User: A lone tryptophan sits among arginines at this site on a Sphingomonas head-tail adaptor protein. How do substitutions in a 90-residue minibinder affect its fit there?

The target sequence is: MSGAGLAGLLRERVTVSRGDPVRDAQGGVSAVFAPVGTVWAGCVPDGERRWRIAMRPCDVAVGDRIERVAMQLRVVRVLADPRMPDRITLFAEEEP

The starting binder is: SRRKELIREVYESVENEEDRNTLRRVARLFKEGKVEEAKELLENSPAYSYAQDMFAIILGIPPYRLQLPPPESVLLETFELLLQVVEEEQ

Here is the predicted structure of the unmutated complex.
Amino acid sequence: MSGAGLAGLLRERVTVSRGDPVRDAQGGVSAVFAPVGTVWAGCVPDGERRWRIAMRPCDVAVGDRIERVAMQLRVVRVLADPRMPDRITLFAEEEP
Amino acid sequence: SRRKELIREVYESVENEEDRNTLRRVARLFKEGKVEEAKELLENSPAYSYAQDMFAIILGIPPYRLQLPPPESVLLETFELLLQVVEEEQ
């Protein structure tokens, strides 16, 4: 039964945001976070202020922001386990 | 058909009754021609994750190659077959 177990875990819609370099009038470069899209995810606590997030494979990267209803998270690690090719796992930390 | 049987397998794997109800409601809305209402209901429900597996079946691709939203014809075919599955269950 391909795929059936993951779909049941993906219960929460989250927004992925990414920082883009932006040059200002002085030539300075800063990151401006903008939404990349929304995805269905399974979010499970993984320690103090830390979360493990399952989702279907996509281009989420370290440094991206995951916006939930009540909190924002920063992706610190992305795991694409070849034993589970139907998903990626994000490790993320709550932003203060 | 082979597609229908694969869609049945995904539907039967749904243990959450609320998700099953949503999938049935979406199929009925598509049959009634309420296409935009069906899309909205589906996209705002966790049942969408099961529908994505079904879209991949219709397209004959692995789920990880699926791009969203799928073409409307894929949604219509998916839920036409799912409605047949639902009606046979009852």

Expert: Every structure and binding change here comes from computation, and none is an experimental observation. The binder's fourth helix lies against target W40, A7, G8, L10 and R56, while other binder residues reach target R11, R13 and P57. Each mutant is made from, and compared with, the current lead, initially the starting design.

User: What happens with N to D at position 16 and S to W at position 49?

Expert: This mutant is expected to be a much weaker binder. Binder N16 only grazes target R11, but S49, in the fourth helix, nestles against target A7 and L10. Tryptophan may be too bulky there, though the mutant has no reliable placement to confirm that.

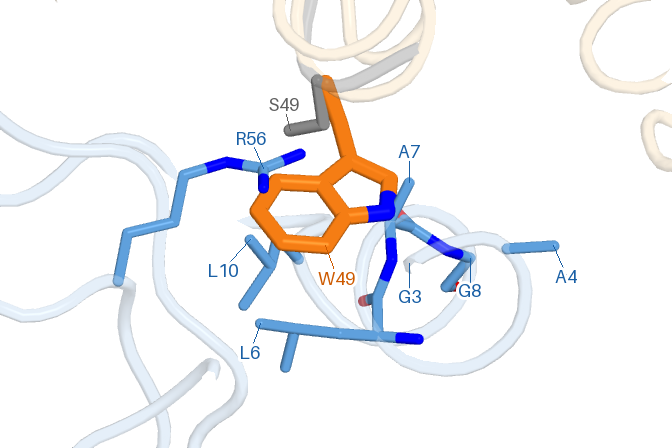
S to W at position 49, overlaid on the earlier pose near target A7, L10 and R56, with the old side chain gray, the new orange and the target blue. These views use one predicted model apiece and draw its polar contacts as dashes; the text goes by what most predictions agree on, which may be fewer bonds.

User: And E to S at position 9, P to A at position 46 and D to Q at position 53?

Expert: The predicted effect is negative. Binder E9 has no lasting contact, but P46 rests on target R11 and W40, and D53 forms a salt bridge with target R56. Losing the ring or the charge could each matter, and the new arrangement is uncertain.

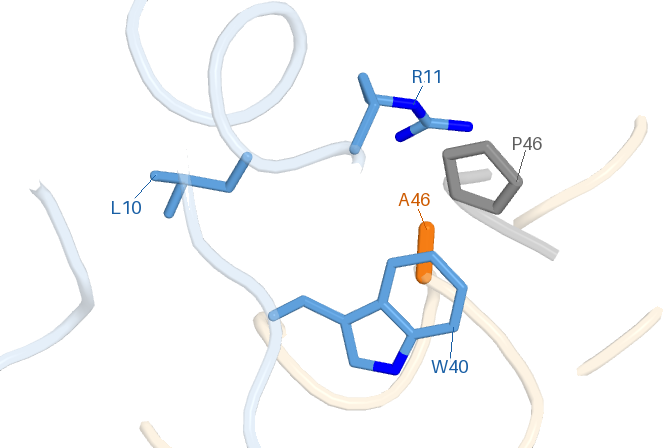
P to A at position 46, beside target L10, R11 and W40.

User: What about P to I at position 46 alone?

Expert: A much weaker binder is expected, with no dependable pose. Proline suits the start of a helix and offers a compact ring to target W40, which branched isoleucine probably cannot mimic.

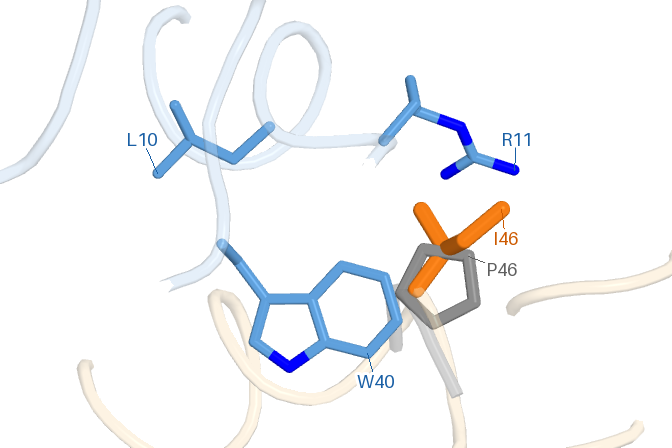
P to I at position 46, overlaid on the earlier pose near target R11 and W40.

User: And P to M at position 46?

Expert: The predicted effect is negative, and the docking is again unresolved. Methionine is flexible and nonpolar, so the fit against target R11 and W40 seems to depend on proline's shape as well as its hydrophobicity.

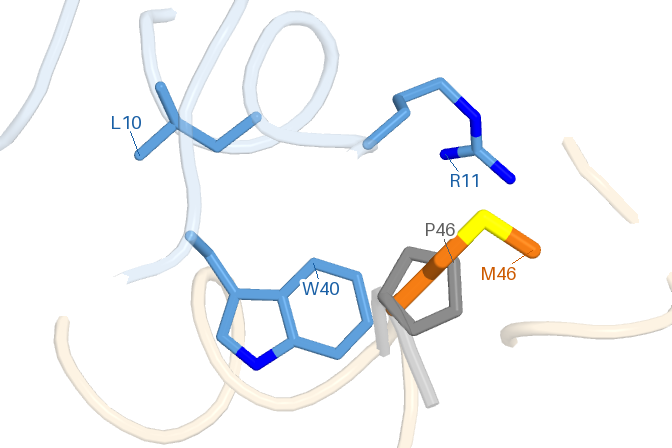
P to M at position 46, beside target R11 and W40.

User: How about N to L at position 44 with S to V at position 49?

Expert: Expect a weaker binder. Leucine cannot reproduce the side-chain hydrogen bond from binder N44, in the third helix, to target R13, and valine may crowd target A7 and L10. Without a trustworthy pose, neither can be singled out.

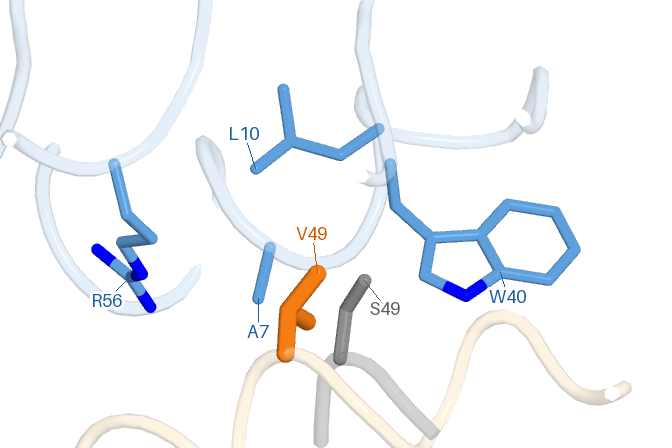
S to V at position 49, beside target A7, L10, W40 and R56.

User: What does Q to M at position 52 do?

Expert: Its predicted effect is negative. Binder Q52 both lies against target R56 and hydrogen-bonds to it. Methionine has similar length but lacks the amide, a plausible cause, although its own contacts are unknown.

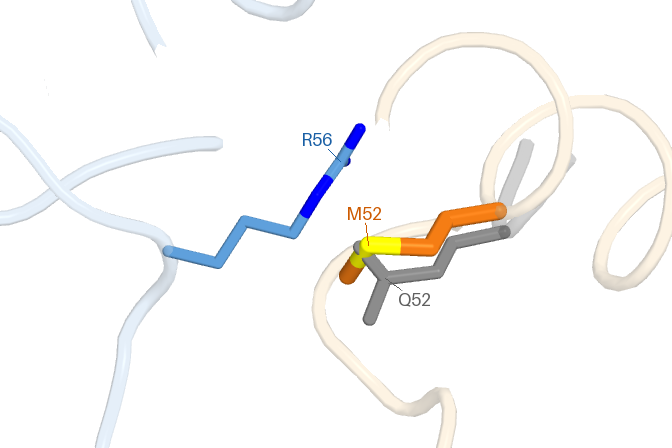
Q to M at position 52, beside target R56.

User: And E to L at position 9 with Q to R at position 52?

Expert: This pair is expected to give a far weaker binder, which cannot be placed reliably. Position 9, in the first helix, has no steady partner to lose. Arginine at 52 would put a positive charge beside target R56, suggesting repulsion.

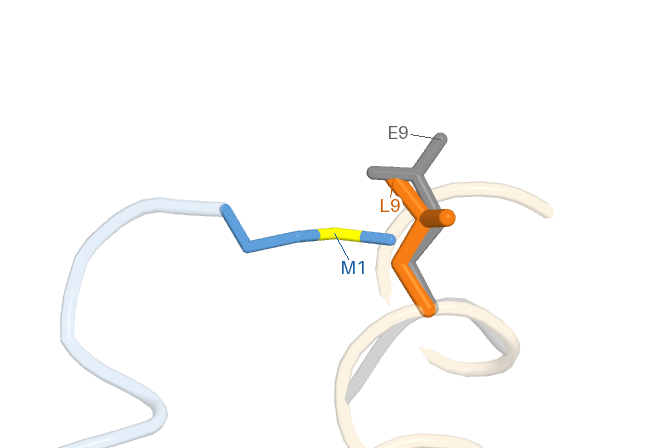
E to L at position 9, overlaid on the earlier pose near target M1.

User: What about E to F at position 43 and D to Y at position 53?

Expert: The predicted effect is strongly negative. Binder E43 hydrogen-bonds through its backbone to target R13, and D53 pairs with target R56. Removing acids beside arginines may spoil the charge match, but no clear pose emerges.

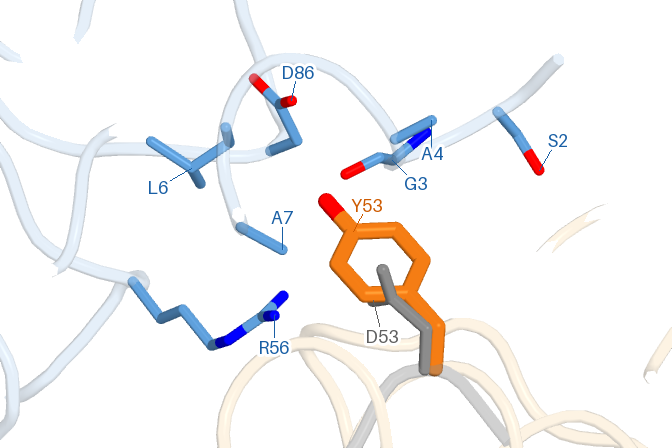
D to Y at position 53, overlaid on the earlier pose near target G3, A7 and R56.

User: How do S to N at position 49 and R to N at position 65 fare?

Expert: This mutant is expected to be a stronger binder and becomes the current lead. Binder N49 keeps serine's contacts, reaches target W40 and hydrogen-bonds to the backbone of target L10, while binder Y48 eases off W40. Loop position 65 has no stable contact either way, so N49 is the likelier contributor, though it is not isolated.

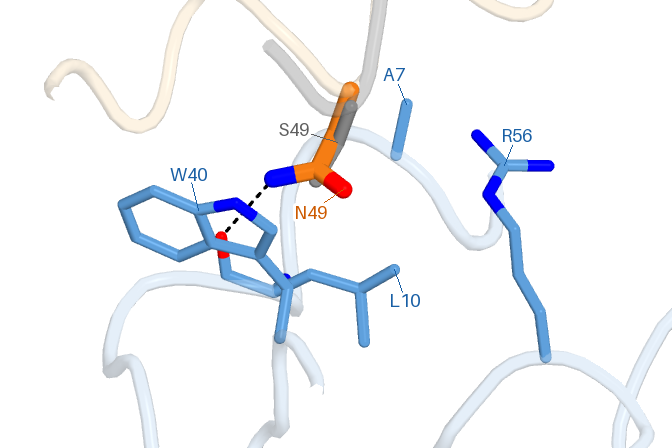
S to N at position 49, beside target A7, L10, W40 and R56.

User: Then N to A at position 49?

Expert: The predicted effect is negative. Alanine still touches target A7 and L10 but gives up the L10 hydrogen bond and the W40 contact. Binder Y48 returns to W40, apparently without compensating.

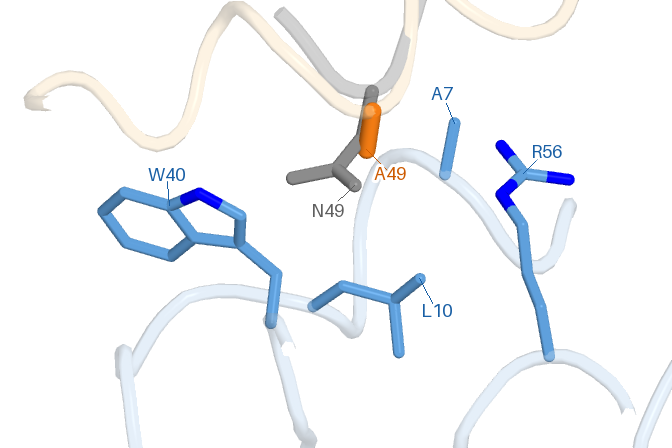
N to A at position 49, beside target A7, L10, W40 and R56.

User: What about N to A at position 16, D to P at position 19 and Y to H at position 64?

Expert: A much weaker binder is expected. The salt bridge from binder D19, in the second helix, to target R11 disappears, and binder P46 also loses R11. Binder A16 has no steady contact, while H64 keeps target P57 and P85 and adds D86. Releasing R11 looks like the main cost, though proline may also disturb the helix.

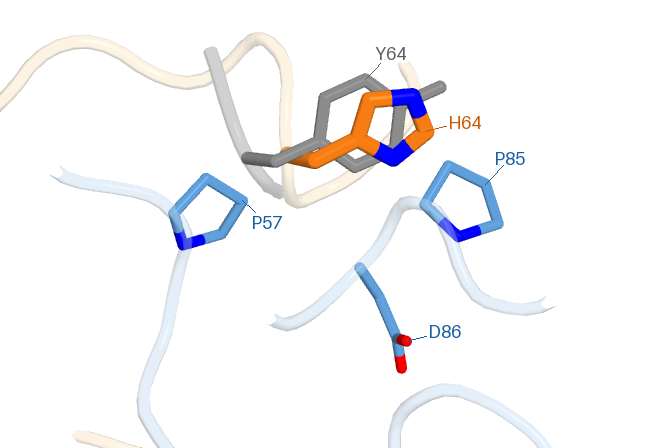
Y to H at position 64, beside target P57, P85 and D86.

User: And Y to R at position 64 alone?

Expert: The predicted effect is positive, making this the current lead. The binder's loop residue leaves target P57, keeps P85 and forms a salt bridge with target D86. Positive charge seems to suit this acidic edge of the site.

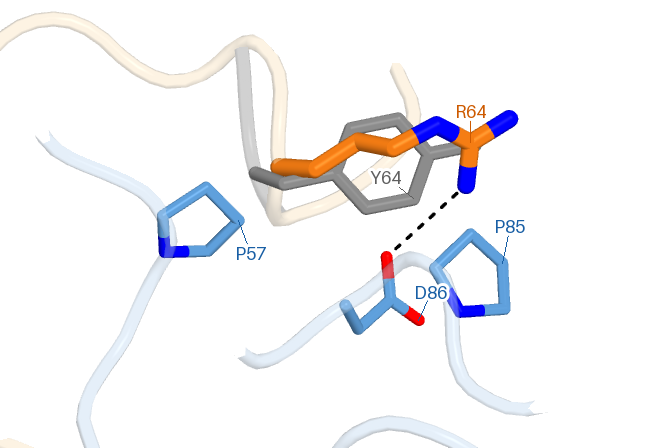
Y to R at position 64, beside target P57, P85 and D86.

User: What about L to P at position 68 and P to V at position 70?

Expert: This is expected to be a weaker binder. Neither position steadily touches the target, yet binder R64 loses its salt bridge and Q52 stops packing against target R56. Moving a proline may reshape the loop.

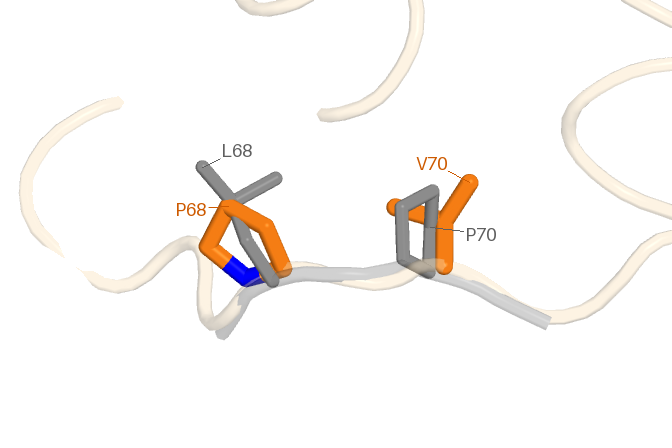
L to P at position 68 and P to V at position 70, with no target residue close enough to draw.

User: And Y to F at position 50 with D to Y at position 53?

Expert: The predicted effect is strongly negative. Binder F50 still covers target A7 and G8. Binder Y53 trades the R56 salt bridge for contacts with target G3, A4 and A7. Binder N49 and Q52 also lose interactions with R56, although P63 gains a backbone hydrogen bond to it. The loosened grip on R56 is the likely cost.

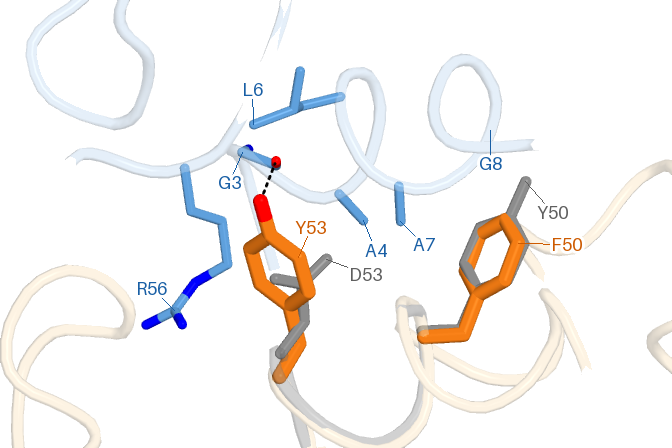
Y to F at position 50 and D to Y at position 53, near target G3, A4, A7, G8 and R56.

User: What does E to R at position 43 do?

Expert: Expect a far weaker binder. The backbone hydrogen bond to target R13 goes, leaving binder R43 just brushing R13 and W40, and binder R64 loses target D86. Repulsion between the arginines may unsettle the interface.

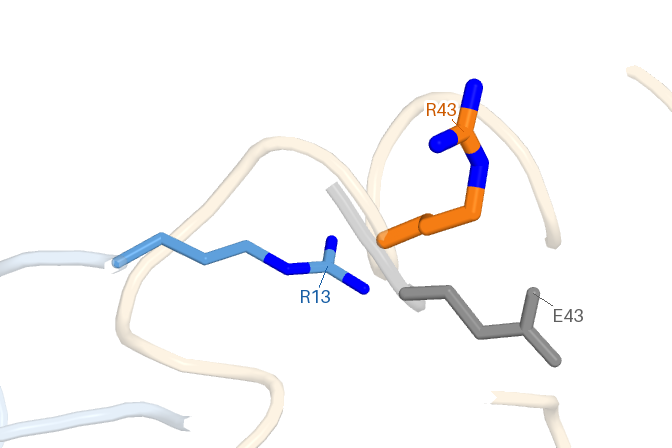
E to R at position 43, beside target R13.

User: How about E to N at position 9, Y to D at position 48 and Y to Q at position 50?

Expert: The predicted effect is sharply negative, with no credible pose. In the current lead, binder E9 has no steady contact and Y48 only skims target W40, whereas Y50 covers target A7 and G8. Those small residues probably favor a flat ring, but the substitutions cannot be separated.

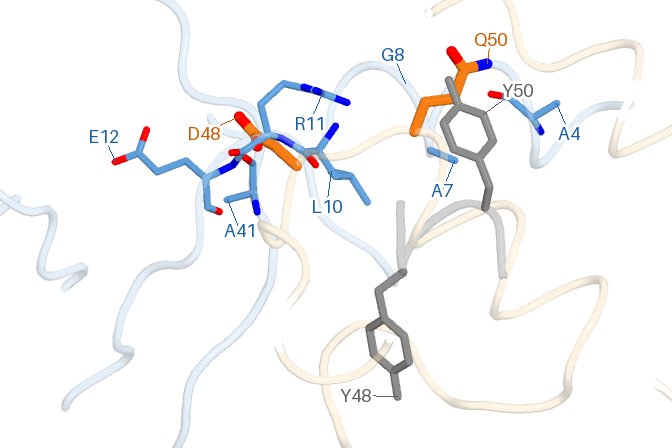
Y to D at position 48 and Y to Q at position 50, overlaid on the earlier pose near target A7, G8 and R11.

User: And E to D at position 43, N to A at position 49 and P to F at position 62?

Expert: This mutant is expected to be a stronger binder and becomes the current lead. Binder D43 keeps the bond to target R13, A49 sheds asparagine's extra contacts, and F62, in the loop, newly meets target R56, P57 and D86. The pose shifts: binder N44 hydrogen-bonds to target R13, Y48 settles on W40 and Y50 bonds to the G8 backbone, while R64 leaves P85 and D86. Since A49 alone is predicted to hurt, F62 or the shift may explain the gain, but neither is isolated.

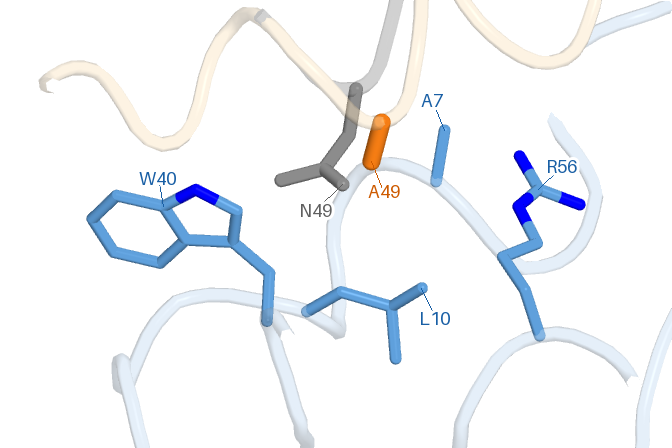
N to A at position 49, beside target A7, L10, W40 and R56.

User: What about S to I at position 45 and D to E at position 53?

Expert: The predicted effect is strongly negative, and the placement is uncertain. Binder S45, in a short loop, hydrogen-bonds through its backbone to target W40, and isoleucine may distort that turn. Glutamate keeps the charge facing target R56 but could be too long.

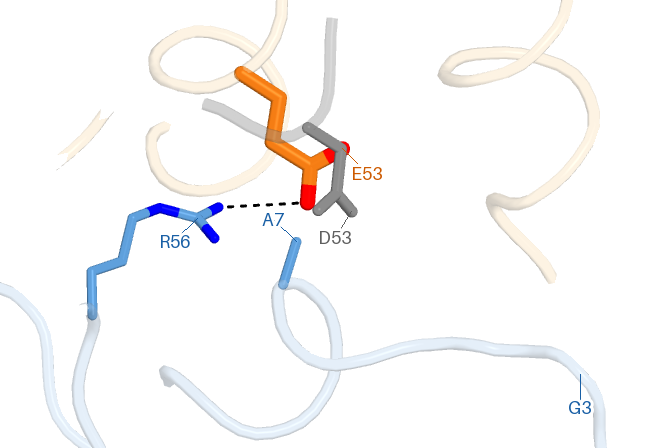
D to E at position 53, near target G3, A7 and R56.

User: And A to I at position 49?

Expert: A much weaker binder is expected. Isoleucine touches target A7, L10 and R56 but loses the backbone hydrogen bond to R56. The binder shifts, gaining contacts with target V39, P57 and V60, while its D19 loses R11 and its Y50 loses A7 and G8. The branched side chain probably wedges the helix out of position.

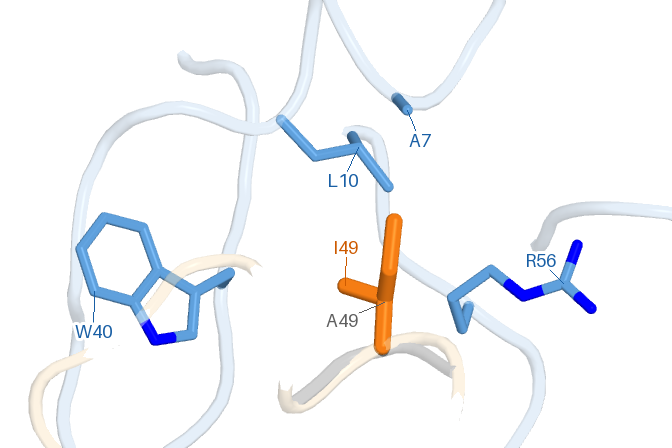
A to I at position 49, with the old binder overlaid on the new pose near target A7, L10, W40 and R56.

User: Which design is best overall?

Expert: The current lead, carrying D43, A49, F62, R64 and N65, has a confidently modelled interface and is expected to be a much stronger binder than the start.

Its sequence is: SRRKELIREVYESVENEEDRNTLRRVARLFKEGKVEEAKELLDNSPAYAYAQDMFAIILGIFPRNLQLPPPESVLLETFELLLQVVEEEQ

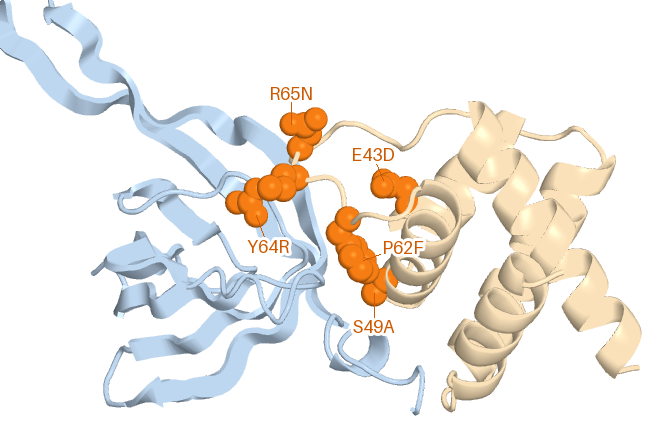
The final complex, with the target pale blue, the binder pale orange and side chains that differ from the start as orange spheres.

User: What does this target want from a binder?

Expert: The predictions favor acids near the target's arginines: binder D19 for R11, an acid at 43 beside R13, and D53 for R56, supported by amides at 44 and 52. They favor proline at 46 against target W40, tyrosines at 48 and 50, and a small residue or asparagine at 49. In the best design's loop, F62 lies against target R56 and P57, R64 now pairs with target D59, and L66 and Q67 reach target V36.

They disfavor bulky or branched side chains at 49, replacing P46 or D53, positive charge near target R13 or R56, and moving the loop's prolines around positions 68 and 70. Preferences drawn from combined substitutions remain the least certain.